# Fitting an Antibody to the Helices of an HPt Domain

How does an antibody hold a surface that mixes charge with grease? Our target, an HPt domain-containing protein from Eubacteriales, presents a mostly helical site where aspartates and arginines lie beside nonpolar side chains. Covering nonpolar surface pays, but taking water away from a charge has a cost. Every structure and binding outcome here is predicted by computation rather than measured in a laboratory.

Target sequence: MMTLEVCYAEMGADYVEVLERLRDERLIRRYVLRFPDDPSYDALCRAMSGGRLEEAFLAAHTLKGITQSLGFGGLCASASALTEALRNGARAEADRLLQSVTADYRRTVDSILRFQGEDGVGGTAEDIQAARNSGMDNTSQSRWT

Starting antibody Fv: VH: QVQLQESGPGLVKPSETLSLTCTVSGFFVWQYDWHWVRQAPGKGLEWLGVITYSGKTHYNTPFTSRLTISVDTSKNQFSLKLSSVTAADTAVYYCARGLPYREPHWGQGTLVTVSS VL: EIVLTQSPDFQSVTPKEKVTITCRASQSIGRYLHWYQQKPDQSPKLLIKHASSLASGIPSRFSGSGSGTDFTLTINSLEAEDAATYYCQQSYSKPLTFGQGTKLEIK

In silico complex, binder last:
């Protein structure tokens, strides 16, 4: 069974720090499980692909705020860097930084989905090994294989 | 909202290569994983394969020797090529955006008929 | 390859009744099981993700349950618009696979 501590570690974050701040594991669990439904990442991607830098800034700033509140340290750092580049109008730098946000977002969401899929009665050691053997393609996910 | 539009010939001759393109609007194609799924008339859904955001491909077992999925970032498109087709490859072909937790977004599908 | 077997293949149902469709996986897949609805000449539409989570915009009469190998889609008060074919789909491992489908018709 995957814990919140393991989930946070997989995304490059520290659950102990988040728990000390928020003091409520049930609340943390609820928000973590809802994060993949947050529209900010898709809004960011849409604005960047359309060249709408003001919309992109607002979406990146929102994503930064949410990830900061939830203690998703890795994604928060890349979202922060992108927010700053967009604030400064540095389009070429923002395009490059978006790739880092995408990688961190995938790392974060993939960890949350493993946590959700293994939370409860499902997910055995054999199931985890089978998922690893299926050829997962993200380097951050490779620590499961 | 992401928009996906399949395009390509509706009729392909047996033994030739079926070639389809999915044009992506609203997102850069390198931001997500992209899937092809097909459905023969009156039959169920069949997953063909995926190209991931990092460029890796995974194909369903029956198609490993015939299927190629590729990306053209300059046109914001991804494509399917299926070689050596037969009448059994007649189907509606769907492209889809997929994330593990996020609901996939499907194109509207395009019918490809394999017939002399 | 993970085989998903749905039951029943076909069901004719009276409006307002409760409908249950099952999906059995050939091995444990945790909660990596999703349900789709497909109406004629339309793309599949996600109803339930990760066994039990209702997808955005889906009426609350739809619900899902199960984990491991046995999963259930329930429609708690069937409406005429629910006449469609329903598929389960697993995302536990590649290749992704679908069940064979369950066609619901209204009596």
């Amino acid at each position: 069974m995957m814990t919140l501590e393991v989930c946070y570690a997989e995304m490059g974050a520290d659950y102990v720090e988040v728990l000390e701040r928020l003091r409520d594991e049930r609340l943390i669990r609820r928000y973590v499980l809802r994060f993949p439904d947050d529209p900010s990442y898709d809004a960011l991607c849409r604005a960047m692909s359309g060249g709408r830098l003001e919309e992109a800034f607002l979406a990146a700033h929102t994503l930064k705020g949410i990830t900061q509140s939830l203690g998703f340290g890795g994604l928060c750092a890349s979202a922060s860097a992108l927010t700053e580049a967009l604030r400064n109008g540095a389009r070429a730098e923002a395009d490059r930084l978006l790739q880092s946000v995408t990688a961190d977002y995938r790392r974060t969401v993939d960890s949350i989905l493993r946590f959700q899929g293994e939370d409860g009665v499902g997910g055995t050691a054999e199931d985890i090994q089978a998922a690893r053997n299926s050829g997962m393609d993200n380097t951050s996910q490779s620590r499961w294989t | 909202q992401v928009q996906l539009q399949e395009s390509g010939p509706g009729l392909v001759k047996p033994s030739e290569t079926l070639s389809l393109t999915c044009t992506v609007s609203g997102f850069f194609v390198w931001q997500y994983d992209w899937h092809w799924v097909r459905q023969a008339p009156g039959k169920g859904l069949e997953w063909l394969g995926v190209i991931t955001y990092s460029g890796k491909t995974h194909y369903n077992t029956p198609f490993t020797s015939r299927l190629t999925i590729s990306v053209d970032t300059s046109k914001n498109q991804f494509s399917l090529k299926l070689s050596s087709v037969t009448a059994a490859d007649t189907a509606v072909y769907y492209c889809a955006r997929g994330l593990p937790y996020r609901e996939p977004h499907w194109g509207q599908g395009t019918l490809v008929t394999v017939s002399s | 390859e993970i085989v998903l077997t749905q039951s029943p293949d076909f069901q004719s149902v009276t409006p307002k009744e409760k409908v249950t469709i099952t999906c059995r996986a050939s091995q444990s897949i945790g909660r990596y099981l999703h349900w789709y609805q497909q109406k004629p000449d339309q793309s599949p539409k996600l109803l339930i993700k990760h066994a039990s989570s209702l997808a955005s915009g889906i009426p609350s009469r739809f619900s899902g349950s199960g984990s491991g190998t046995d999963f259930t889609l329930t429609i708690n008060s069937l409406e005429a618009e629910d006449a469609a074919t329903y598929y389960c789909q697993q995302s536990y491992s590649k290749p992704l696979t679908f069940g064979q489908g369950t066609k619901l018709e209204i009596k």

H: and L: mark the binder's heavy and light chains, each numbered sequentially. Unprefixed residues belong to the target.

## Round 1: H:L99->D + H:P100->I

Problem: Neither original CDR-H3 residue touches the target steadily. Is this pair of changes a predicted upgrade?

Solution: No, a downgrade, so the start remains the current lead. No reliable pose emerges, and contacts cannot explain the loss. Perhaps the original residues help shape the loop.

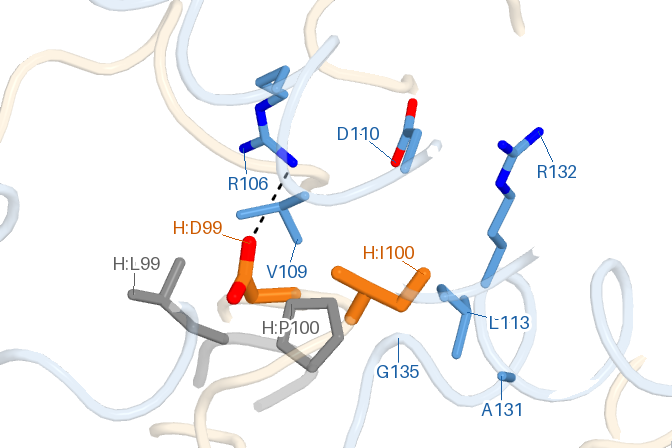
H:L99->D + H:P100->I, with old side chains gray, new ones orange, and target residues, including R106, V109, D110 and L113, blue. Only one of the repeated predictions is pictured each time, with dashes for its possible hydrogen bonds; the description keeps to bonds found in a majority of the models.

## Round 2: H:Q31->T

Problem: In CDR-H1, H:Q31 rests against C45. Is the antibody predicted to bind worse with threonine?

Solution: No, it is predicted to bind better, and becomes the current lead. H:T31 keeps C45, adds L98 and hydrogen-bonds through its backbone to Y41. The pose shifts, bringing H:Y53 against T102 and breaking the backbone bond from H:G26 to S49. A shorter side chain may let the loop settle closer.

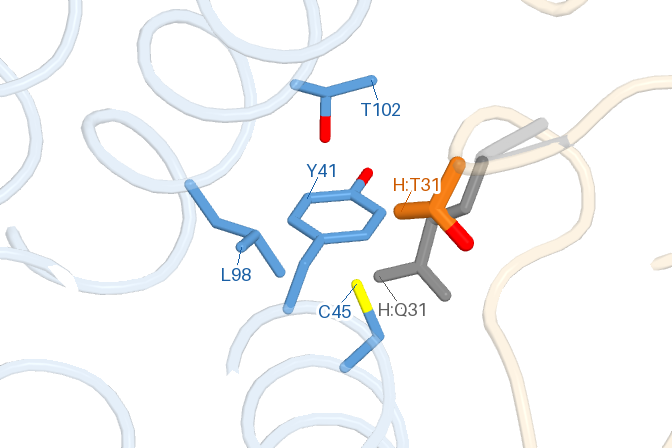
H:Q31->T beside Y41, C45, L98 and T102.

## Round 3: H:F28->S + H:T31->Q

Problem: H:F28 covers M48, S49 and L98, while H:T31 meets Y41, C45 and L98. Would this CDR-H1 variant be expected to lose grip?

Solution: Yes, its predicted grip loosens sharply, with no dependable pose. Serine probably cannot cover that largely nonpolar patch, but undoing the threonine may share the blame.

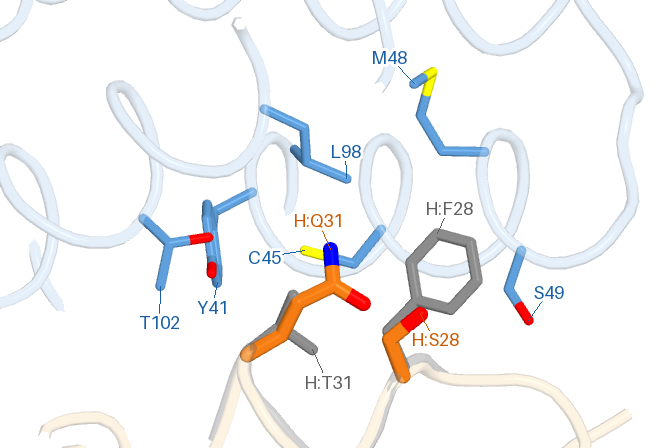
H:F28->S + H:T31->Q laid onto the earlier pose, near Y41, C45, M48 and L98.

## Round 4: H:T31->V

Problem: Valine has nearly the shape of the threonine lying against C45 and L98. Does it reduce predicted affinity?

Solution: Yes, greatly, and the complex cannot be placed with confidence. Only a hydroxyl has become a methyl, so polarity seems to matter. The bond to Y41 uses the binder's backbone, however, leaving the hydroxyl's role unexplained.

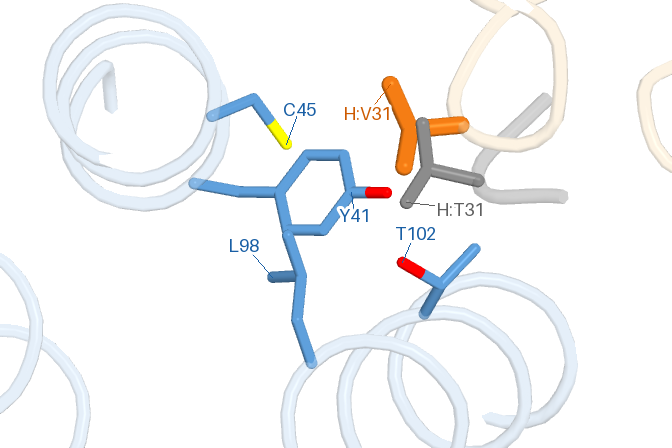
H:T31->V among Y41, C45, L98 and T102.

## Round 5: H:D33->F + H:R102->W

Problem: H:D33 in CDR-H1 forms a salt bridge with R106, and H:R102 in CDR-H3 forms one with D42. True or false: two aromatics here would outperform the current lead.

Solution: False, they are predicted to underperform badly, with no trustworthy pose. Bulky neutral rings probably leave the target's charges less well paired, though we cannot separate the two effects.

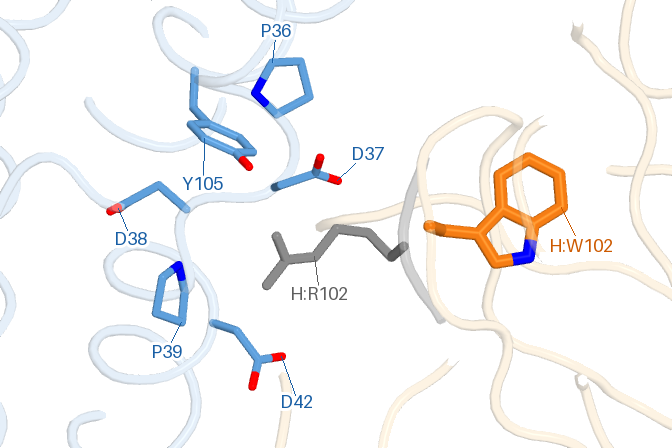
H:R102->W laid onto the earlier pose, near D37, P39 and D42.

## Round 6: H:W30->N + L:Y32->S

Problem: H:W30 in CDR-H1 leans on L98 and Q99, and L:Y32 in CDR-L1 on G117. Are small polar replacements an upgrade?

Solution: Yes, a predicted upgrade, and both carry forward. H:N30 only grazes Q99 and T102, and L:S32 grazes G117. The pose shifts, and L:H50 gains a hydrogen bond to Q116. Shedding bulk at either position may help the remaining interface seat itself.

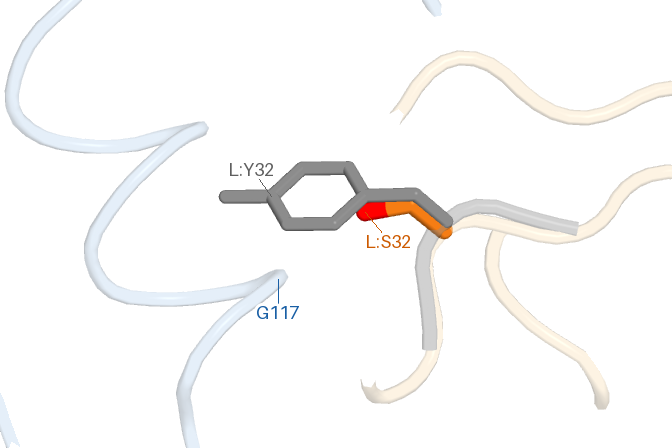
L:Y32->S beside G117, with the old binder laid onto the new pose.

## Round 7: H:S54->D + H:P104->S

Problem: Neither H:S54 in CDR-H2 nor H:P104 in CDR-H3 has a steady target contact. Does changing both make a worse binder?

Solution: No, it is predicted to bind better, and both join the current lead. Neither new residue makes steady contact either. In the shifted pose, L:H50 meets L113, while H:R102 loses its hydrogen bond to the P36 backbone. Contacts do not clearly explain the gain; loop shape or longer-range charge effects might.

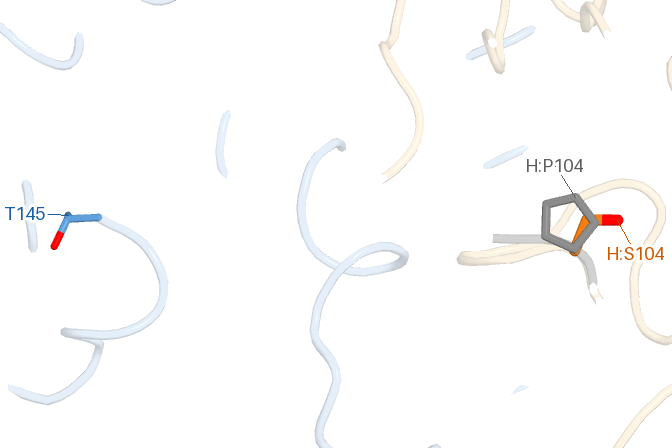
H:P104->S with target residue T145.

## Round 8: H:Y101->G

Problem: This CDR-H3 tyrosine only brushes Y105 and R106. Would the binder lose grip without its side chain?

Solution: No, its predicted grip stays about the same, and the current lead stands. The pose shifts, with glycine skimming D37 and L113. The ring apparently adds little here.

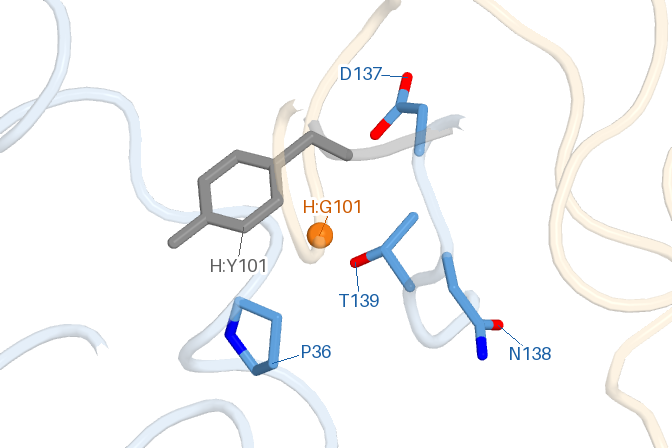
H:Y101->G near P36, D137, N138 and T139, with the old binder laid onto the new pose.

## Round 9: H:F27->K + H:Y53->V

Problem: H:F27 in CDR-H1 lies across D42, C45 and R46, and H:Y53 in CDR-H2 across T102, A103 and R106. Do these changes reduce affinity?

Solution: Yes, predicted affinity falls steeply, and the pose is uncertain. Lost aromatic packing is a plausible cause, and lysine may also be repelled by R46. Either change could dominate.

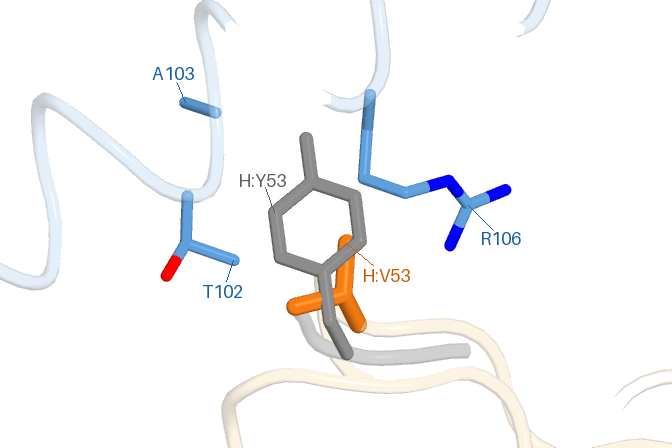
H:Y53->V laid onto the earlier pose, beside T102, A103 and R106.

## Round 10: H:R102->I

Problem: H:R102 now contacts D37 and P39 while pairing with D42. True or false: isoleucine would outperform it.

Solution: False, it is predicted to underperform. Isoleucine finds no steady contact. The shifted pose adds packing from H:P100 to L113 and hydrogen bonds from H:Y101 to D110 and the H:F27 backbone to S49. These apparently cannot replace a positive charge at an acidic patch.

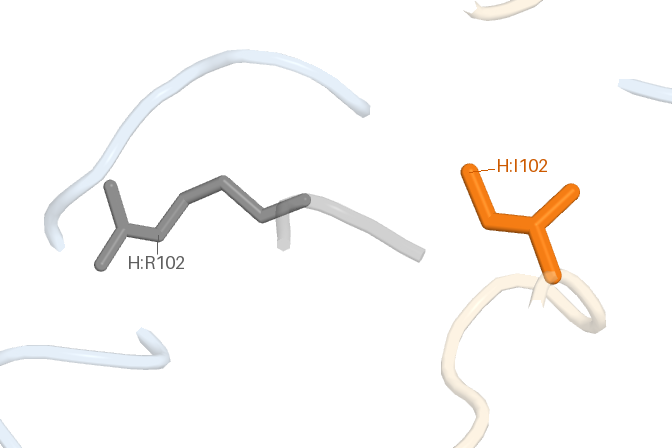
H:R102->I, with the old binder laid onto the new pose and no target residue close enough to draw.

## Round 11: H:G26->Y + H:T31->Y

Problem: In CDR-H1, H:G26 skims C45, R46 and S49, while H:T31 engages Y41, C45 and L98. Are two tyrosines an upgrade?

Solution: No, a large predicted downgrade. H:Y26 makes a backbone hydrogen bond to S49, and H:Y31 keeps threonine's contacts and adds T102. Yet H:F28 loses M48 and L98, suggesting that added bulk displaces a more valuable neighbour.

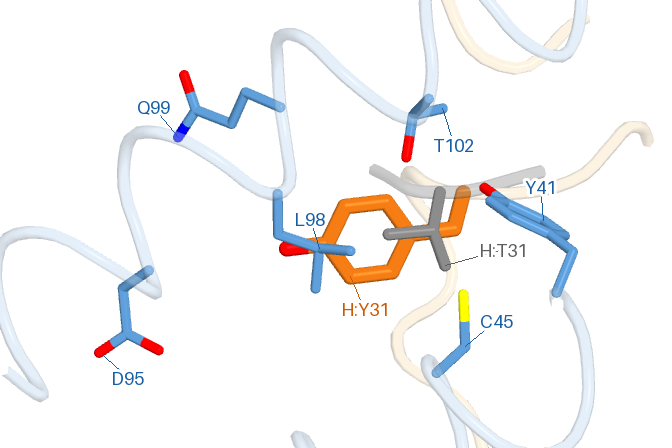
H:T31->Y among Y41, C45, L98 and T102.

## Round 12: L:R31->N

Problem: In CDR-L1, L:R31 lightly touches Q116, G117 and D119. Does asparagine make a worse binder?

Solution: No, predicted binding is about the same, so arginine stays. Asparagine settles against Q116 as the pose shifts. Positive charge seems dispensable here.

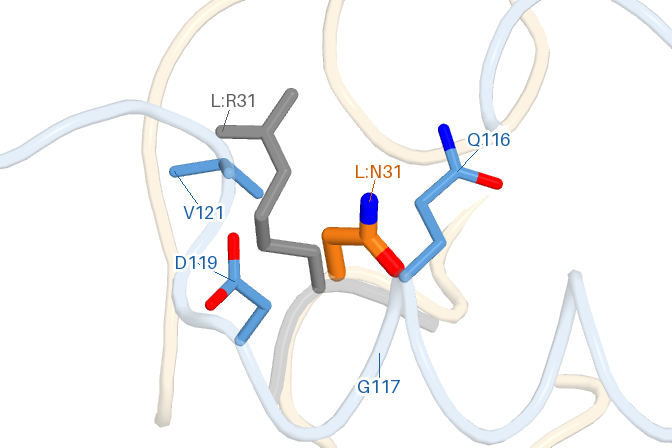
L:R31->N near Q116, G117, D119 and V121.

## Round 13: H:Y53->M

Problem: H:Y53 spans T102, A103 and R106. Would a methionine variant lose grip?

Solution: Yes, its predicted grip loosens greatly. Methionine keeps T102 and R106 but misses A103, and the shifted pose separates H:T31 from L98. New packing by H:T52, H:Y101 and L:Y92 does not compensate. A broad, rigid ring probably suits this helix, consistent with round 9.

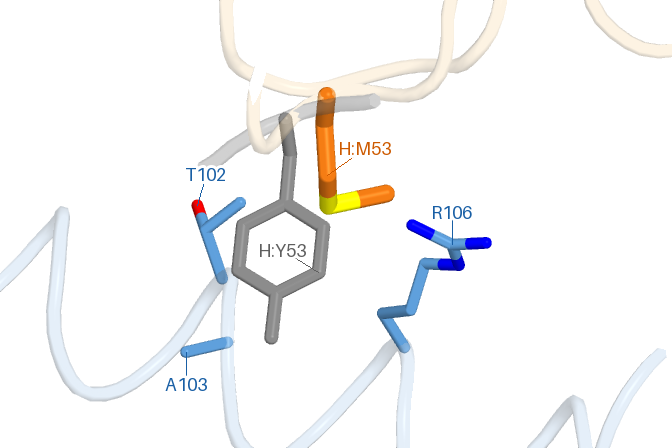
H:Y53->M against T102, A103 and R106.

## Round 14: H:Y32->V + L:S32->N

Problem: H:Y32 in CDR-H1 nestles against Y41 and C45 and hydrogen-bonds to D42, while L:S32 grazes G117. Does this pair reduce affinity?

Solution: Yes, predicted affinity drops. Valine scarcely reaches Y41, and asparagine still only grazes G117. The pose shifts, adding contacts from H:V2 to R46 and H:F27 to S49 but parting L:H50 from L113. Losing tyrosine's ring and hydroxyl is a plausible cause, though neither change is tested alone.

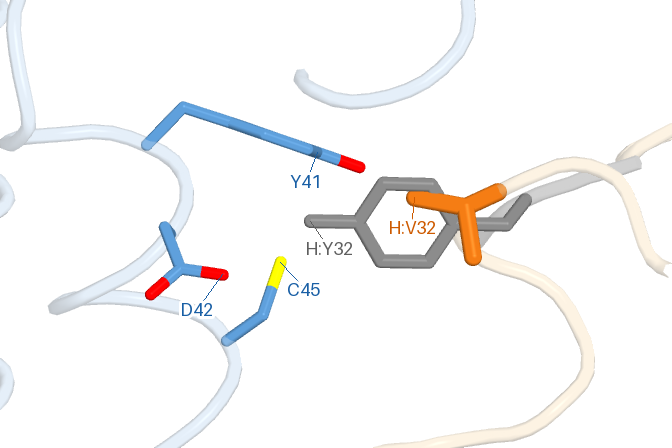
H:Y32->V beside Y41, D42 and C45.

## What this target wants

The best design is the lead from round 7, carrying H:W30->N + H:Q31->T + H:S54->D + H:P104->S + L:Y32->S. It is predicted to bind far better than the start, with a confidently modelled interface.

Final sequence: VH: QVQLQESGPGLVKPSETLSLTCTVSGFFVNTYDWHWVRQAPGKGLEWLGVITYDGKTHYNTPFTSRLTISVDTSKNQFSLKLSSVTAADTAVYYCARGLPYRESHWGQGTLVTVSS VL: EIVLTQSPDFQSVTPKEKVTITCRASQSIGRSLHWYQQKPDQSPKLLIKHASSLASGIPSRFSGSGSGTDFTLTINSLEAEDAATYYCQQSYSKPLTFGQGTKLEIK

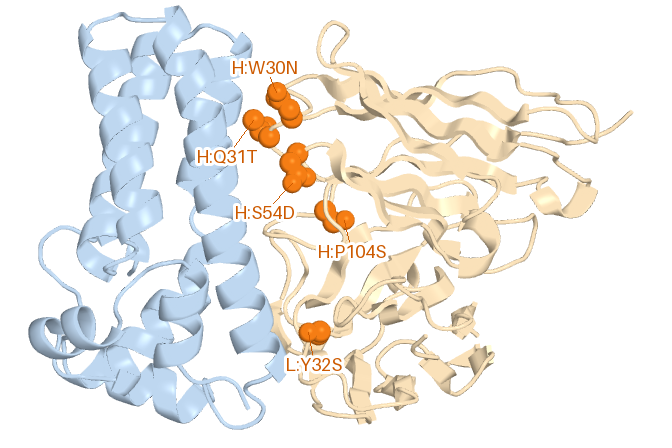
The final complex, with the target pale blue, the binder pale orange and side chains that differ from the start as orange spheres.

The predictions favor aromatic cover around C45, M48 and L98, supplied by H:F27, H:F28 and H:Y32, with compact, polar H:T31 among them. They also favor a ring at H:Y53 across T102, A103 and R106, while L:H50 meets L113 and Q116. Complementary charges complete the modelled interface: H:R97 and H:R102 with D42, H:D33 with R106, and L:K49 with D37.

The predictions discourage trading salt bridges for hydrophobic groups, crowding CDR-H1, or replacing its threonine with valine. Not every ring is needed, since H:Y101 appears dispensable and small polar residues are favored jointly at H:30 and L:32. Even positions without steady contacts deserve care, because changing them can move predicted binding in either direction.